Fitting a nanobody to a DUF2442 protein

A tryptophan sits on a helix of the target, a DUF2442 domain-containing protein from Gammaproteobacteria, right where the first binding loop of a designed nanobody comes to rest. The site also takes in a second tryptophan, several acidic side chains and a loop bearing a histidine and an aspartate.

The target: MNTPIDLKLDGKTVARITACSYETPWATGKVEFEDQSLFKKLIAVTSMSSFDLEMDELGLEDDEEERIWNSKLGELGISWDDLKLDHDGRWAISPADSDSQPIFSPRFYESGFMDWRQ

The starting nanobody: QVQLQESGGGLVQAGGSLRLSCAASERIFIRSNLGWFRQAPGREREFLAQISTGGVLTYYAESVKDRTTISRDNAKNTVYLEMNNLNADDTGIYFCAAERPDYYSDPRDYRYWGQGTQVTVSS

Predicted complex (target, then binder):
Amino acid sequence: MNTPIDLKLDGKTVARITACSYETPWATGKVEFEDQSLFKKLIAVTSMSSFDLEMDELGLEDDEEERIWNSKLGELGISWDDLKLDHDGRWAISPADSDSQPIFSPRFYESGFMDWRQ
Amino acid sequence: QVQLQESGGGLVQAGGSLRLSCAASERIFIRSNLGWFRQAPGREREFLAQISTGGVLTYYAESVKDRTTISRDNAKNTVYLEMNNLNADDTGIYFCAAERPDYYSDPRDYRYWGQGTQVTVSS
């Protein structure tokens, strides 16, 4: 896949991807956002998956689980609406001189990398 | 703790239809692809359908795709399975499952499971 690649959210370029590699079923790339606030938000959304695993191991009652989960969102500075940022159908990549291709399950890391499924 | 709960099972006549519901906790529902599986006596758990986060992608097992519909209602945190033209081979326990699986038809890739609801098809 030719780099640099445009990363699009809802049809708008939000970042560029370089240094791509693919190991089925995941692709990985170095991602560079101009809007660092958006990148930090996406990292926070990704990290909620690890937190969900930790909560499951605690065996909490439903109301306590929801309270702790909401508290974690506040700590990360994200809202319920922000959790929709990684939903399928919103993301695409556009290699140079190529049409946009949808991507799925994007995940974003503090390392400056992302992975996704094609 | 109850994170997924199926309902709508029971006795159904051959040629009839089923409509199953799965209520999910909000935190599971908003972050997961949701799938339906079934298990007949003496058989392994079989993939039926999956719907992605946001509802834009659906996948169906080839054997049932012509008579099966998966949908999700985000306001009710509920996923549905509708299946028409039932026959005796459709008898089994139907399970709702949640994850973002690497392989959507592999039950080992789903972390969260309901307890299941029995569907029995009679002639």

Every structure and outcome here comes from prediction rather than measurement. Residues are numbered sequentially along each chain, not by an antibody scheme.

At the start, the nanobody's CDR1 lays E26 and I30 against that tryptophan, target W80, while R27 and R31 form salt bridges with acidic helix residues. CDR2 covers target H87, D88, G89 and F104, and CDR3 reaches target L53, D56, D86 and R117. Each mutant is built on the best design so far, called the template, and compared with it.

I30→V + G54→Y ranks far worse. In the template, I30 nestles against target W80, L83 and K84, and G54 grazes target H87. The mutant cannot be placed reliably on the target, so there are no new contacts to read. A tyrosine may not fit where glycine sat, but the two swaps are not tested separately.

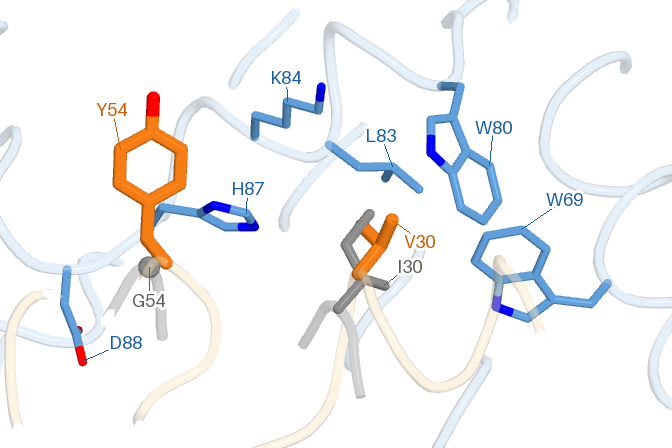
I30→V + G54→Y near target W80, L83, K84, H87 and D88, with old side chains in gray, new ones in orange and target residues in blue. Only one of the repeated predictions is pictured each time, with dashes for its possible hydrogen bonds; some don't hold up in repeat predictions, and the text doesn't count them.

With S32→Y, predicted binding is improved. The serine in CDR1 has no lasting contact, whereas the tyrosine hydrogen-bonds to target D56, probably because its ring carries the hydroxyl farther out. Binder Y112 shifts its hydrogen bond from target D56 to E65, and binder R27 and R111 gain salt bridges to target E66 and E65, respectively. Y32 joins the template.

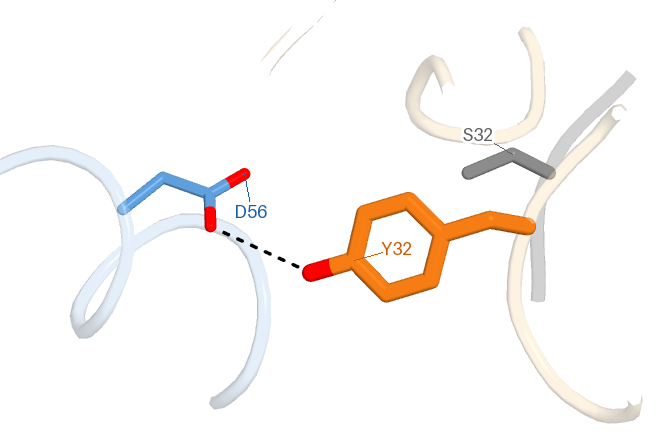
S32→Y beside target D56.

I30→T leaves predicted binding essentially unchanged. Threonine still leans on target W80 and keeps the backbone hydrogen bond to target H87, though it loses touch with target L83. A smaller branched side chain seems adequate here, which casts suspicion on the tyrosine in the earlier double mutant. The template keeps I30.

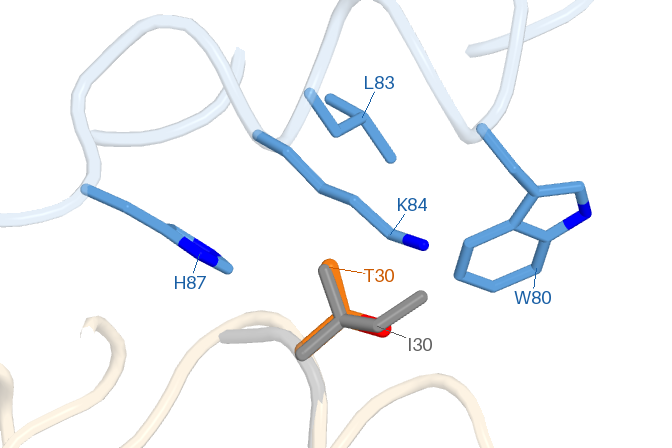
I30→T among target W80, L83, K84 and H87.

The R31→M mutant is predicted to bind more tightly. Arginine hydrogen-bonds to target S49, pairs with target D52 and D86, and lies against target W69 and L83. Methionine simply rests on D52 and W69. Meanwhile, binder R27 gains a salt bridge to D52, and binder Y32 now hydrogen-bonds to it. A flexible, nonpolar side chain may suit the space beside W69 while freeing the aspartate for other partners. M31 is carried forward.

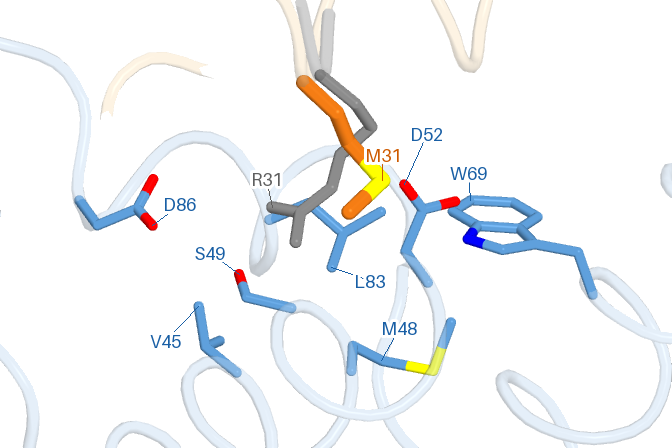
R31→M with nearby target residues, including S49, D52, W69, L83 and D86.

T58→I + E99→I is computed to be favorable. Neither position 58 in CDR2 nor position 99 in CDR3 holds a contact with the target before or after, so contacts do not explain the gain. Removing a negative charge might help against an acidic site, or an isoleucine might steady a loop. Both swaps enter the template, with no way to divide the credit.

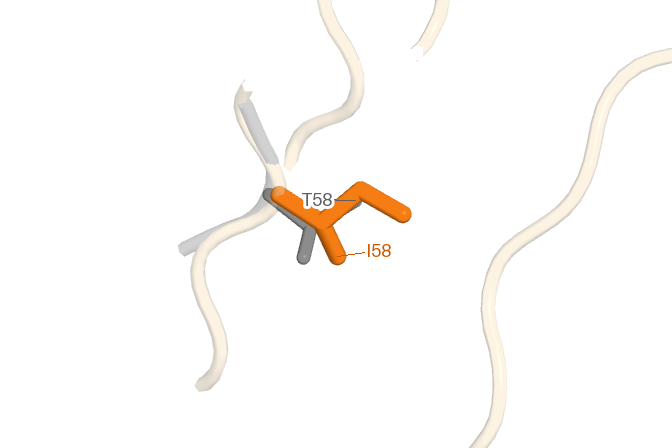
T58→I, with no target residue near enough to draw.

Y104→P ranks about level with the template. This CDR3 tyrosine only brushes target P25 and R117, and proline makes no consistent contact. The ring apparently adds little at the edge of the interface, and the swap is not kept.

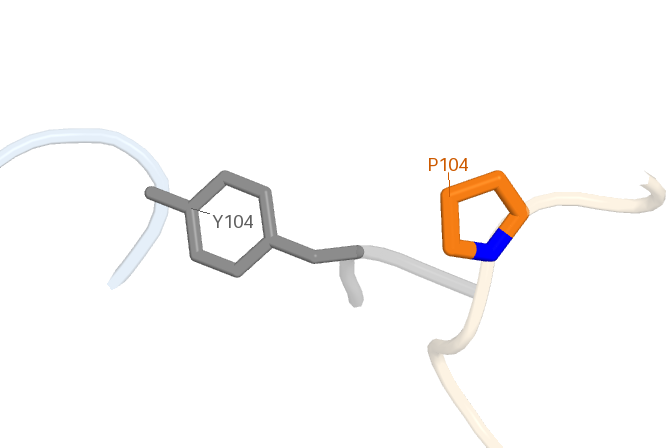
Y104→P, with the old binder laid onto the new pose and no target residue close enough to show.

For S105→G, the prediction is much the same as for the template. Neither residue settles against the target, so there is probably little to lose with the serine's hydroxyl. Binder R100 stops packing against target D52, at no evident cost. S105 stays.

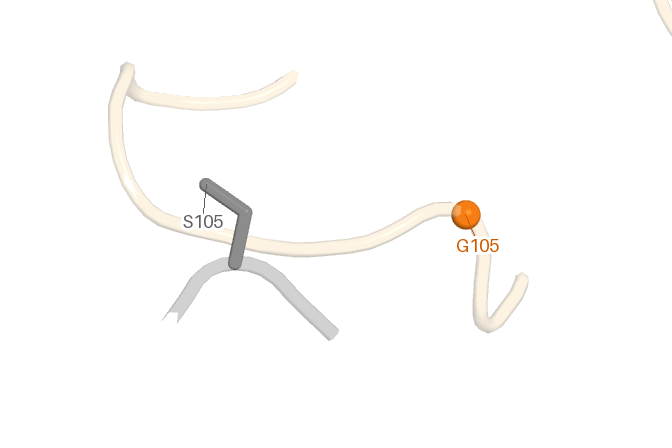
S105→G, with the old binder overlaid on the new pose and no target residue in drawing range.

E26→M + R27→F is predicted to bind much more weakly. Methionine touches target W80 as glutamate did. Phenylalanine keeps the arginine's contact with target W69 and W80, but cannot replace its salt bridges to target D52, E65 and E66. Binder T53 also loses a backbone hydrogen bond to target D88. The missing positive charge is a likely cause, although the swap at 26 may contribute.

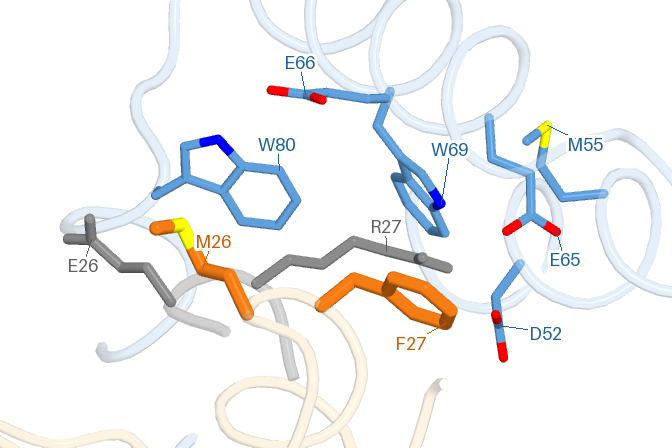
E26→M + R27→F facing target D52, E65, E66, W69 and W80.

I30→W is computed to be strongly unfavorable. The backbone hydrogen bond to target H87 survives, but the new side chain lies against target K84 and H87, giving up isoleucine's contacts with target W80 and L83. Since threonine is tolerated, the likely problem is size: the double ring seems too large for the niche beside W80.

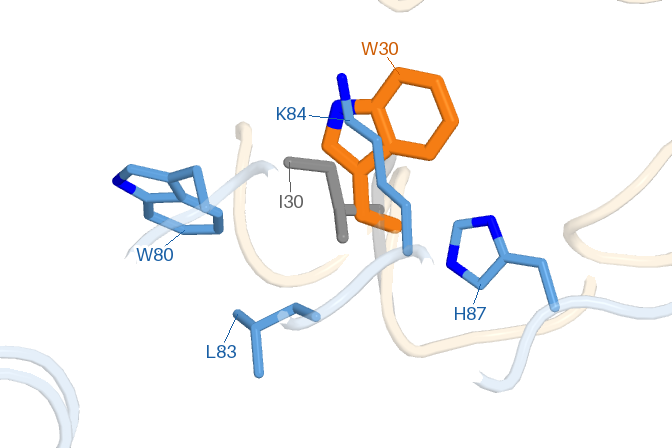
I30→W among target W80, L83, K84 and H87.

Predicted binding is reduced by Y32→N + T53→H. Asparagine, presumably too short, loses the tyrosine's hydrogen bond and packing with target D52. In CDR2, threonine's hydrogen bonds to target D88 disappear, while histidine rests on target H87 and D88 and makes a backbone hydrogen bond to H87. Both swaps remove bonds to an aspartate, and either could account for the drop.

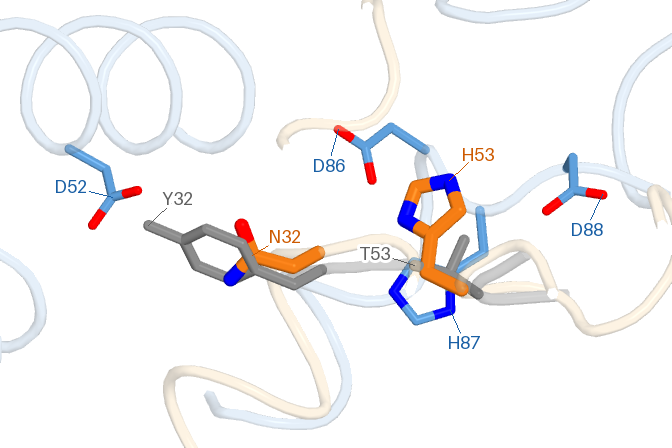
Y32→N + T53→H with target D52, D86, H87 and D88.

D102→E + R111→L ranks worse. Where aspartate only skims target R107 and R117, the longer glutamate reaches target W26 and makes a backbone hydrogen bond to R117. Leucine touches target D56 but forfeits the arginine's salt bridges to D56 and E65, and binder R100 loses several interactions with target D52 and D56. Weaker charge pairing plausibly outweighs anything the glutamate adds, though neither swap is tried alone.

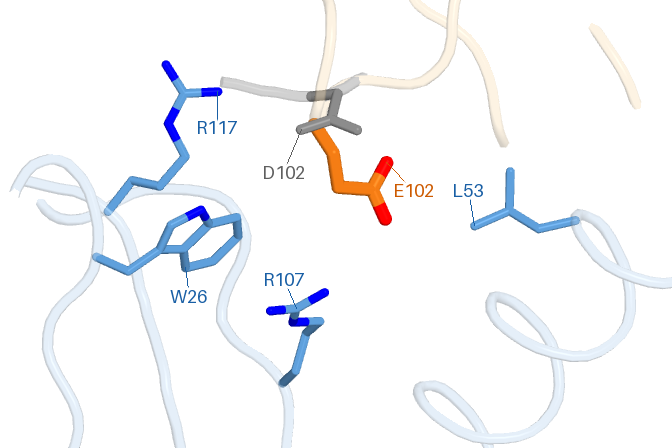
D102→E near target W26, L53, R107 and R117.

G55→S makes no clear difference to predicted binding. Glycine and serine both sit at the fringe of target D88. Elsewhere, binder T53 loses its backbone hydrogen bond to D88, and binder Q3 gains a hydrogen bond to target E65. This part of CDR2 appears to have room for a small side chain, but the template retains glycine.

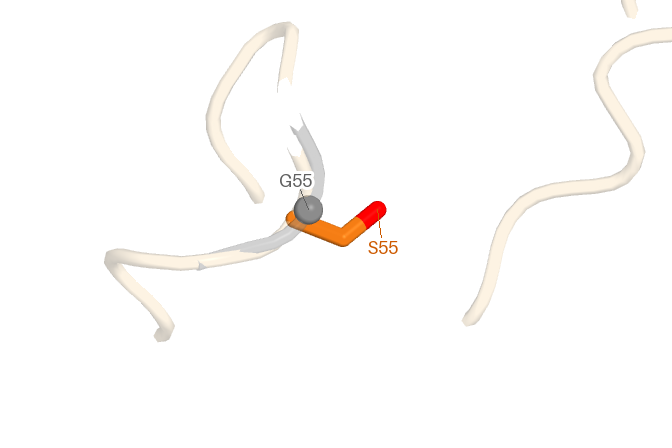
G55→S, with no target residue close enough to draw.

The Y112→A mutant is expected to bind more weakly. Tyrosine both lies against target E65 and hydrogen-bonds to it, and alanine's methyl group does neither. Binder R100 also loses its hold on target D52, suggesting that the ring helps position CDR3 besides making its own contacts.

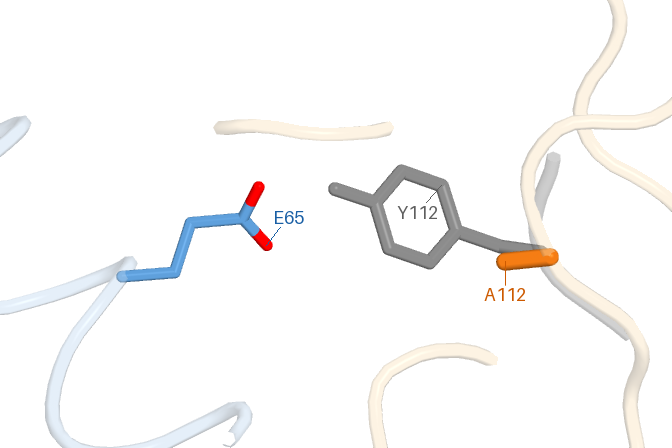
Y112→A beside target E65.

E26→W sharply reduces predicted binding. The new tryptophan still meets target W80, but binder R27 loses its salt bridge to target E66, and binder R100 loses packing and a hydrogen bond at target D52. The bulky ring may displace nearby interactions, although these changes only partly explain so large a drop.

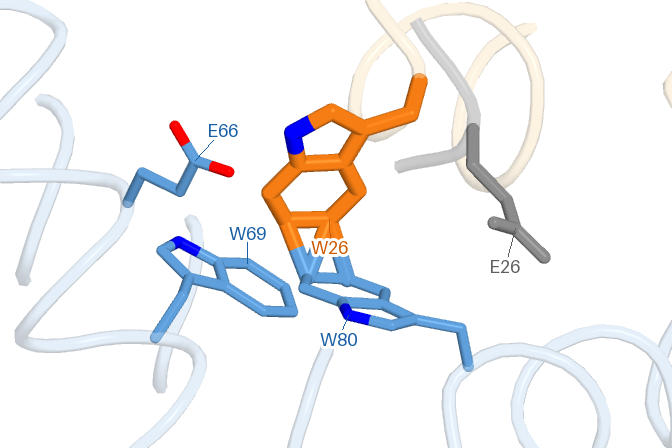
E26→W near target E66, W69 and W80.

E26→T + L57→M is computed to be roughly neutral. Threonine maintains the contact with target W80, suggesting that position 26 does not need a negative charge. Methionine takes over leucine's place against target F104 and adds a backbone hydrogen bond to target D88, while binder T53 and V56 lose their hydrogen bonds to that residue. Gains and losses may cancel, and neither swap is adopted.

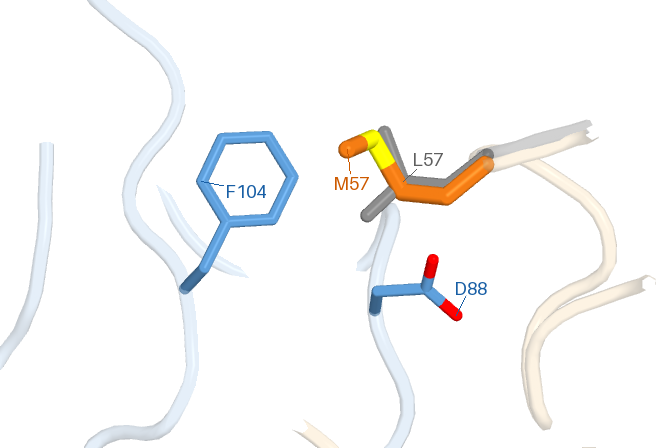
L57→M with target D88 and F104.

The best design overall carries R31→M + S32→Y + T58→I + E99→I. It ranks far better than the starting nanobody, and its interface is predicted with confidence.

Its sequence: QVQLQESGGGLVQAGGSLRLSCAASERIFIMYNLGWFRQAPGREREFLAQISTGGVLIYYAESVKDRTTISRDNAKNTVYLEMNNLNADDTGIYFCAAIRPDYYSDPRDYRYWGQGTQVTVSS

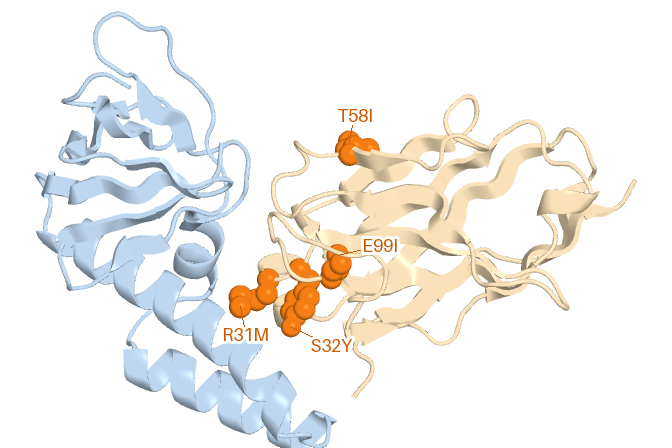
The final complex, with the target in pale blue, the binder in pale orange and side chains that differ from the start as orange spheres.

Against this target, the predictions favor a binder that meets the acidic helix residues D52, D56, E65 and E66 with positive charges and long hydrogen-bond donors. Binder R27, R100 and R111 supply the charges, and Y32 and Y112 supply the hydroxyls. Charge is not preferred everywhere: at binder position 31, beside target W69, methionine ranks above arginine. The isoleucines at 58 and 99 are favored as a pair, without steady contacts of their own.

Around target W80, the predictions favor modest side chains, such as glutamate or threonine at binder position 26 and isoleucine or threonine at 30. In CDR2, they support compact residues that hydrogen-bond to target D88, with a nonpolar side chain at 57 against target F104. They argue against tryptophan at binder position 26 or 30 and against trimming Y112 to alanine. On the less certain evidence of double mutants, they also discourage bulk at 53 or 54, a short side chain at 32, and nonpolar replacements for R27 or R111.